# Shaping a nanobody against a HIRAN domain-containing protein

The starting design is a 123-residue nanobody (VHH), and modelling finds no dependable way to seat it on its target, a HIRAN domain-containing protein from Bacillota. All structures and binding verdicts here come from computation, not from experiment.

Target sequence, possibly a single domain of the protein: MEEKRYFAIVCLNSYFGAKILKPGMNLVLKKEPENEFDAEAIGVYLEPVGKVGYVANSIHTVPRGCCSAGRLYDHFNEQAYGVVRFVLENTAIAEFWEEKPPKSYGQEQELLIIVKSNI

Starting nanobody: EVQLVESGGGLVQPGGSLRLSCAASGFSLSIGFNIGWVRRAPGKGEELVARIIPAYDATYYADSVKGRFTISADISKNTAYLQMNSLRVEDTAVYYCARFWYSVETNEDTEIWGQGTLVTVSS

In silico complex, binder last:
């Protein structure tokens, strides 16, 4: 049984905001090594929209119980995945997947525990 | 056949209003497609003016049009709209309706474009 990893999605308001995300949605994570502000930047993508935000990578933005982008960076090469679990006013929490998750996987699960601890 | 047909362009004075329509056929706006308006003015590149994802009630606006333009969709008519208020001379352009789809399988966007409708803002 593998331990699940979680991450926070930030900068949502620079794209479409948190309203576009729903629990159970599948996300794609892509590295941005050319990012001027963060060499460990990981962009978050949603079909069919495109980029919707970034994986949090600051001690001020990474919630307790979540991995930073830096913690996830070495777990994948070019592309990894996420499943949205909780959507908050200005951020969202997603489960990290190294491989493509099943379609609609997360819609049947209740995962409030991490959010209760830190958000 | 997938098609987008724009209408509603024309000549208007500064401060005036126009409503552009984008009638979609060959697909349903109720599916999570991105519909956007892109404009091209003489001597300028393309500018994404506004986007809507009707299935998620999500919108985006370029800073140049925020507060003046409103994008919307009527799923029952399979039509997207761009309401343009407080028009300025610099809004003069050919406005194109476009459908965008980001595919996780190919990591690429695909695009379907209409033929464009001219908006001229002049006194």
């Amino acid at each position: 049984m593998e331990e699940k990893r979680y991450f926070a999605i930030v900068c949502l308001n620079s794209y479409f905001g948190a309203k576009i995300l729903k629990p159970g949605m599948n996300l794609v994570l892509k590295k941005e090594p050319e990012n001027e502000f963060d060499a460990e930047a990981i962009g978050v993508y949603l079909e069919p929209v495109g980029k919707v935000g970034y994986v949090a990578n600051s001690i001020h933005t990474v919630p307790r119980g979540c991995c930073s982008a830096g913690r996830l960076y070495d777990h994948f090469n070019e592309q990894a995945y996420g499943v949205v679990r909780f959507v908050l006013e200005n951020t969202a929490i997603a489960e990290f997947w190294e491989e493509k998750p099943p379609k609609s996987y997360g819609q049947e699960q209740e995962l409030l525990i991490i959010v209760k601890s830190n958000i | 056949e997938v098609q987008l047909v724009e209408s509603g362009g024309g000549l208007v004075q500064p401060g005036g209003s126009l409503r552009l329509s984008c009638a979609a056929s060959g697909f349903s706006l109720s599916i999570g497609f991105n519909i956007g308006w892109v404009r091209r003015a003489p001597g300028k590149g393309e500018e994404l003016v506004a986007r809507i994802i009707p299935a998620y009630d999500a919108t985006y606006y370029a800073d140049s049009v925020k507060g003046r333009f409103t994008i919307s969709a009527d799923i029952s008519k399979n039509t997207a709209y761009l309401q343009m208020n407080s028009l300025r001379v610099e809004d003069t352009a050919v406005y194109y309706c476009a459908r965008f789809w980001y595919s996780v399988e190919t990591n690429e966007d695909t695009e379907i474009w209409g033929q464009g409708t001219l908006v001229t803002v002049s006194s």

Residues are numbered sequentially along each chain, not by an antibody scheme, and belong to the nanobody unless marked as the target's. Each mutant is made from, and compared with, the best design so far, called the reference.

## The three CDR loops

What does Y56→W + Y102→E + V104→Y do, with one mutation in CDR2 and two in CDR3?

Result: The predicted effect is negative, so the start remains the reference. Two side chains grow and an aromatic ring gives way to an acid, but neither design has a reliable pose to show which matters.

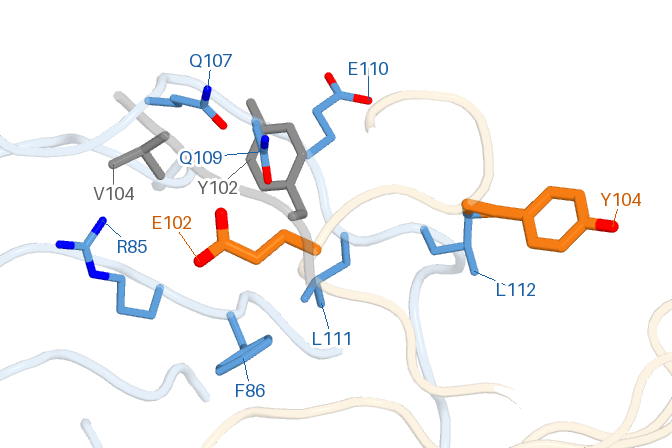
Y102→E + V104→Y near target R85, F86 and L112, with the old binder overlaid on the new pose, old side chains gray, new ones orange and target residues blue. Throughout, dashed lines are the polar contacts of just the one model drawn; only those that persist from model to model count as bonds in the text.

How does F33→P in CDR1 fare?

Result: Predicted affinity is essentially unchanged, and the mutation is not kept. Proline removes the aromatic ring and restricts the backbone, while the nanobody's placement stays uncertain.

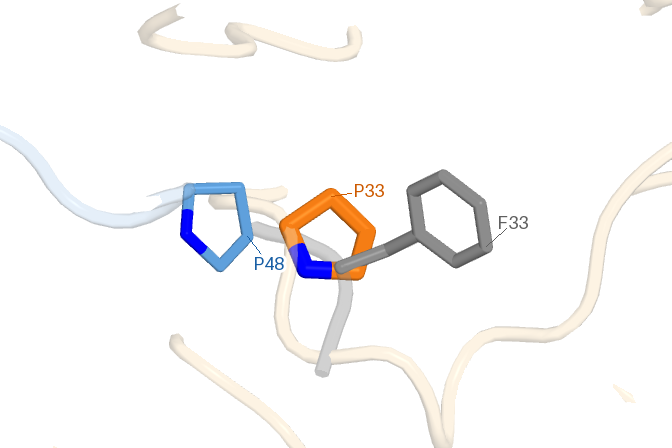
F33→P beside target P48.

What follows from Y56→L in CDR2 together with Y102→P + N107→G in CDR3?

Result: This mutant is inferior by the score and is dropped. It loses two tyrosines and alters the backbone freedom of CDR3, with no trustworthy contacts to explain the decline.

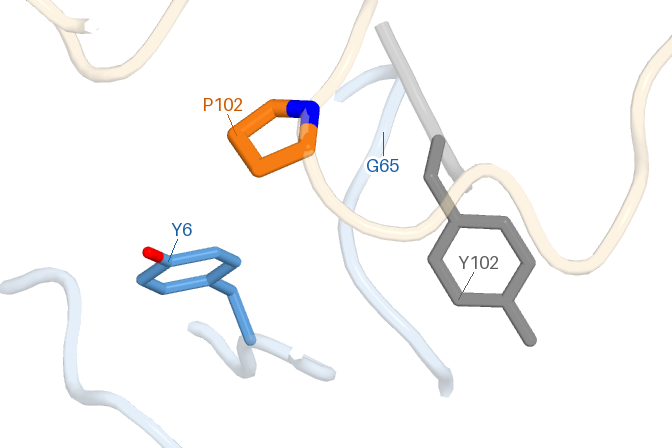
Y102→P near target Y6 and G65, with the old binder overlaid on the new pose.

What happens with G32→I + F33→Y + Y102→I, spanning CDR1 and CDR3?

Result: The combination is expected to reduce affinity, and the reference stands. Isoleucine allows fewer backbone shapes than glycine, but with the pose unresolved, strain in CDR1 is only a guess.

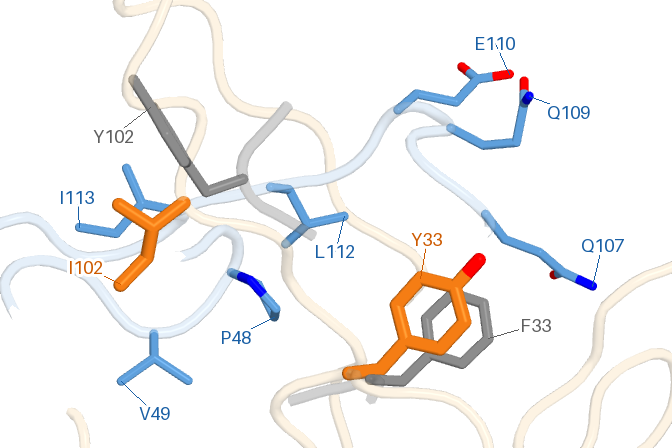
F33→Y + Y102→I in overlay, with target P48, V49, L112 and I113.

How do two new acids, N34→D in CDR1 and W101→D in CDR3, affect the design?

Result: Their predicted effect is negative, and neither is kept. Aspartate is costly to bury without a partner, though the placement is too uncertain to say whether that happens here.

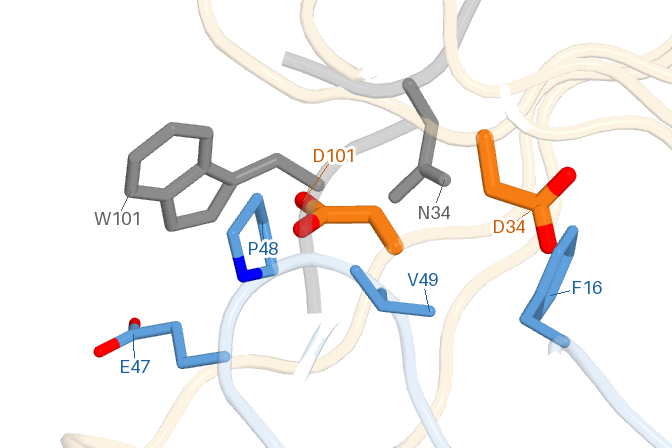
N34→D + W101→D with target F16, E47, P48 and V49.

What about N34→Y + Y56→M, which adds a ring to CDR1 and takes one from CDR2?

Result: By the score, this pair is inferior and is set aside. No clear binding mode emerges, so the cause remains open.

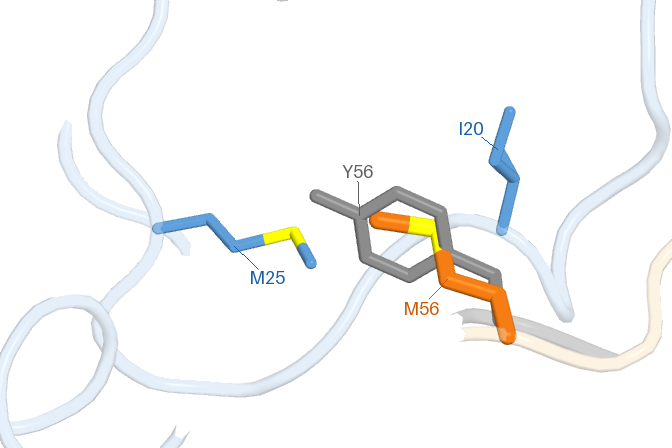
Y56→M in overlay, near target I20 and M25.

## CDR3 and neighbouring CDR1

What comes of adjacent glycines in CDR3, Y102→G + S103→G?

Result: They are expected to reduce affinity and are not carried forward. A more flexible loop may cost more to order on binding, although there is no dependable pose to check this against.

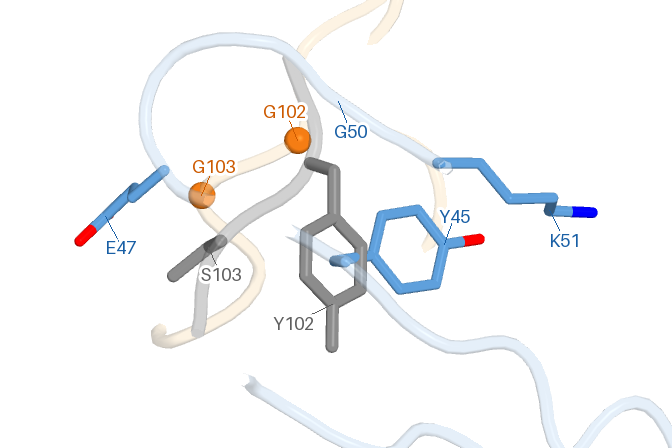
Y102→G + S103→G in overlay, with target Y45, E47, G50 and K51.

How does CDR3 respond to F100→I + Y102→T?

Result: The mutant is inferior by the score, leaving the reference as it is. Two aromatic side chains become smaller, branched ones, and the nanobody still has no settled position.

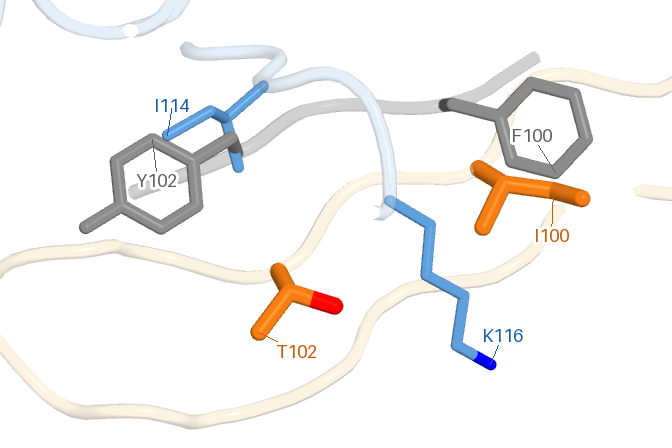
F100→I + Y102→T in overlay, near target I114 and K116.

What is the effect of G32→R + Y102→L, a positive charge in CDR1 and an aliphatic side chain in CDR3?

Result: The predicted effect is negative, and the pair is discarded. The pose is again too doubtful to interpret. Every mutant so far that removes the ring at 102 does worse, which suggests it is useful, although each carries other mutations too.

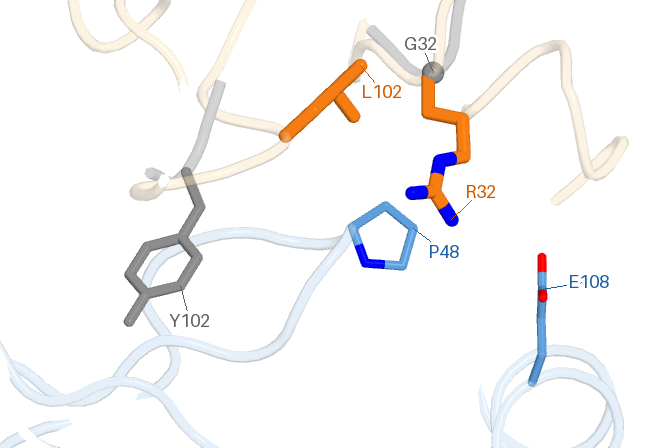
G32→R + Y102→L in overlay, with target P48 and E108.

What does V104→E in CDR3 do alone?

Result: It is expected to enhance affinity, and this mutant becomes the reference. Where the valine design has no reliable placement, E104 rests against target V28, E47 and K100. It forms a salt bridge with target K103, and its backbone hydrogen-bonds to target E47. These contacts plausibly settle the pose, at the price of putting a negative charge near target E47, itself an acid.

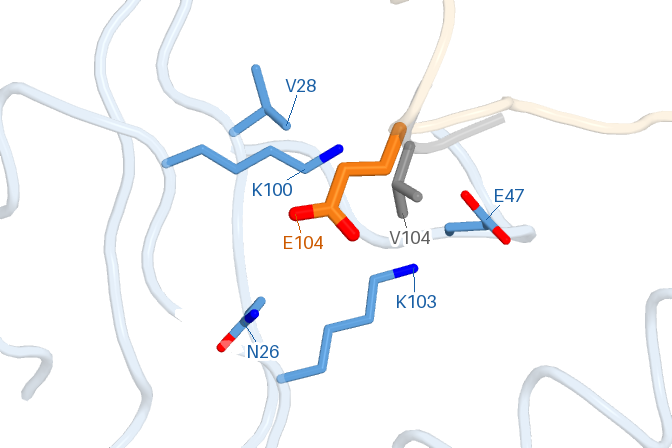
V104→E in overlay, with target V28, E47, K100 and K103.

What happens when CDR1 and CDR3 each take a smaller side chain, N34→S + E104→A?

Result: The mutant is superior by the score, and both mutations carry forward. N34's hydrogen bond to the backbone of target P48 disappears, and S34 makes no lasting contact. A104 gives up the salt bridge but keeps its packing and backbone hydrogen bond with target E47. Relief of charge repulsion may outweigh the lost bonds, though the two mutations are not tested separately.

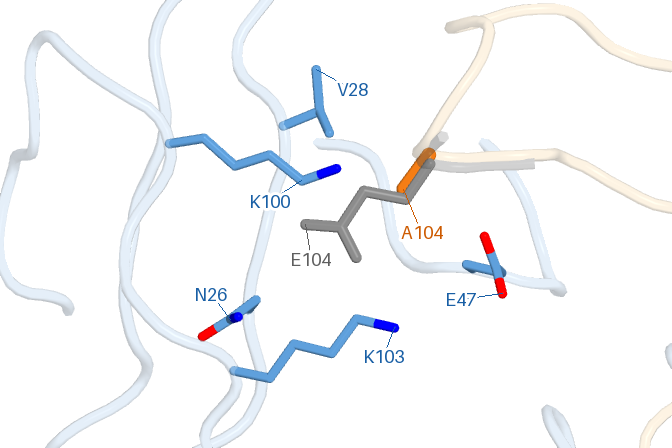
E104→A with target V28, E47, K100 and K103.

## Side chains across the binding face

How does I31→S + I53→V + W101→I fare, shrinking one residue in each CDR?

Result: The predicted effect is positive, making this the new reference. S31 loses the contact I31 has with target V115. Whereas W101 lies against target E47, P48 and L112, I101 only grazes P48. V53 keeps the contacts with target F16 and V49 and adds target I20.

Elsewhere, F33 now meets target P48, and Y56 reaches target K22 and M25. Y102 leaves target L46, and two hydrogen bonds go: D57's backbone to target K19, and N107 to target K30. Less bulk may let CDR2 settle onto the hydrophobic patch, but no single mutation can take the credit.

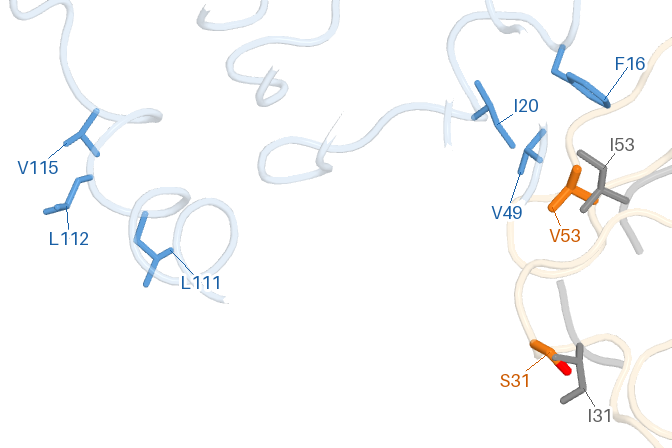
I31→S + I53→V with target F16, I20, V49 and V115.

What do larger side chains in CDR2 and CDR3, A55→L + Y102→W, bring?

Result: Together they are expected to enhance affinity, and both enter the reference. Position 55 has no stable target contact before or after. Y102 lies against target Y45, E47, P48 and G50, while W102 covers target V28, K30, Y45, L46, E47 and G50. Both make a backbone-to-backbone hydrogen bond with target P48. A58 also gains contact with target K19. The broader indole ring is the likelier cause, though an indirect effect of L55 is possible.

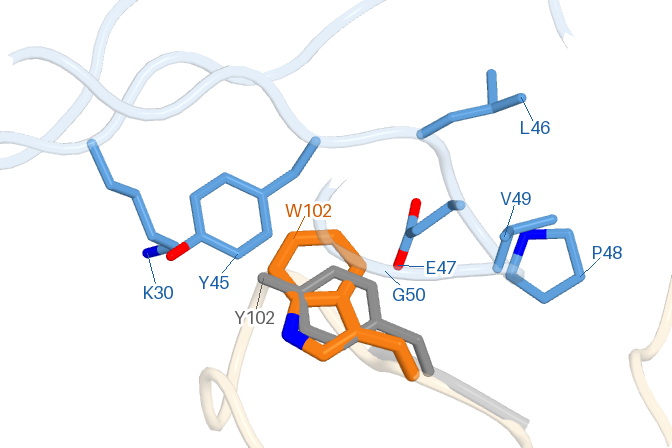
Y102→W among target K30, Y45, L46, E47, P48 and G50.

What follows from F33→A in CDR1 combined with W102→Y in CDR3?

Result: The predicted effect is strongly negative, and the reference is retained. The nanobody adopts a different pose, in which A33 lacks F33's contact with target P48. Y102 abandons the tryptophan's site for target C11, D38 and Y54, with hydrogen bonds to target N35 and N57. Since an earlier reference holds the site with tyrosine at 102, the damage may come from weakening two supports around target P48 at once.

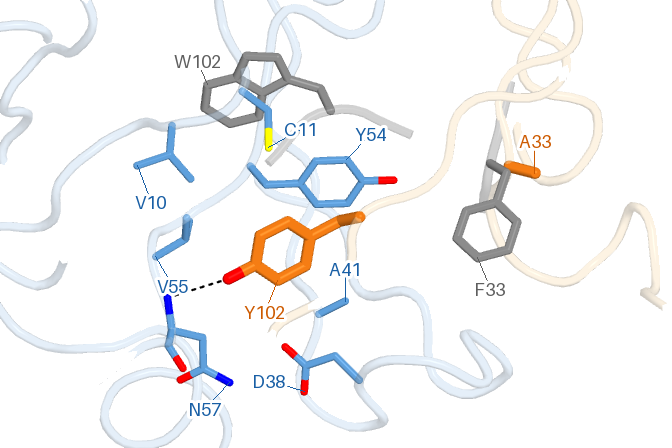
F33→A + W102→Y in overlay, with target C11, D38, Y54 and N57.

## The CDR1 and CDR2 contacts

How does F33→V in CDR1 behave on its own?

Result: It is about level by the score, so F33 stays. Valine only brushes target P48, and A104 loses its packing against target V28 and E47. The ring at 33 therefore seems dispensable, at least with W102 present.

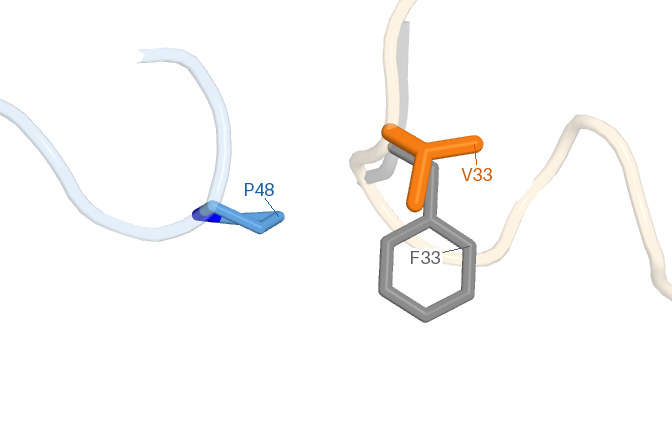
F33→V beside target P48.

What does D57→P do in CDR2?

Result: This mutation is expected to reduce affinity and is not adopted. D57 forms a salt bridge with target K19, which proline hardly reaches, and A104 also loses contact with target V28. The missing charge pair is the simplest explanation, although proline may also distort the loop.

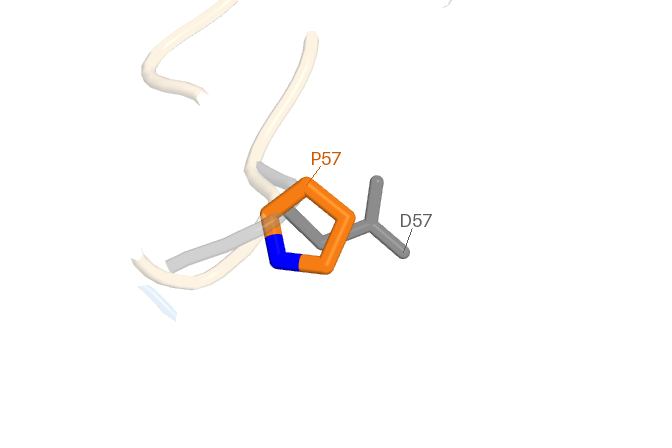
D57→P in overlay, with no target residue near enough to be drawn.

## The whole interface

The best design carries I31→S + N34→S + I53→V + A55→L + W101→I + Y102→W + V104→A. It is far superior to the start by the score, and its interface is predicted with confidence.

Its sequence: EVQLVESGGGLVQPGGSLRLSCAASGFSLSSGFSIGWVRRAPGKGEELVARIVPLYDATYYADSVKGRFTISADISKNTAYLQMNSLRVEDTAVYYCARFIWSAETNEDTEIWGQGTLVTVSS

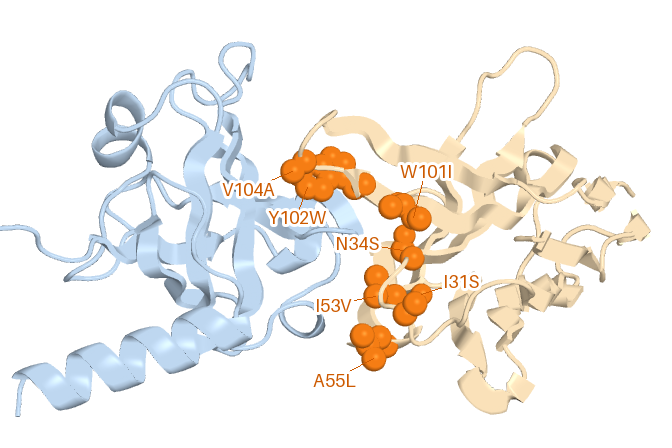
The final complex, with the target pale blue, the nanobody pale orange and side chains that differ from the start as orange spheres.

The predictions favor a binder that holds two neighbouring patches. CDR2 covers the hydrophobic surface around target F16, I20 and V49 with compact V53 and A58, flanked by aromatic Y56 at target K22 and M25 and Y60 at target Y15 and F16. R51 hydrogen-bonds to the backbone of target V49, and an acid at 57 pairs with target K19.

In CDR3, they favor a large aromatic at 102, best of those tried as tryptophan, lying along target Y45 to G50 with its backbone bonded to target P48. A small, neutral residue at 104 appears to suit backbone hydrogen bonds with target K30 and E47. Position 33 accepts phenylalanine or valine, and smaller residues at 31, 53 and 101 are favored as a set.

The changes to avoid, on these predictions, are proline at 57 and shrinking 33 and 102 together. Less certainly, they also argue against a non-aromatic residue at 102, and against keeping an acid at 104 beside target E47 when alanine will serve.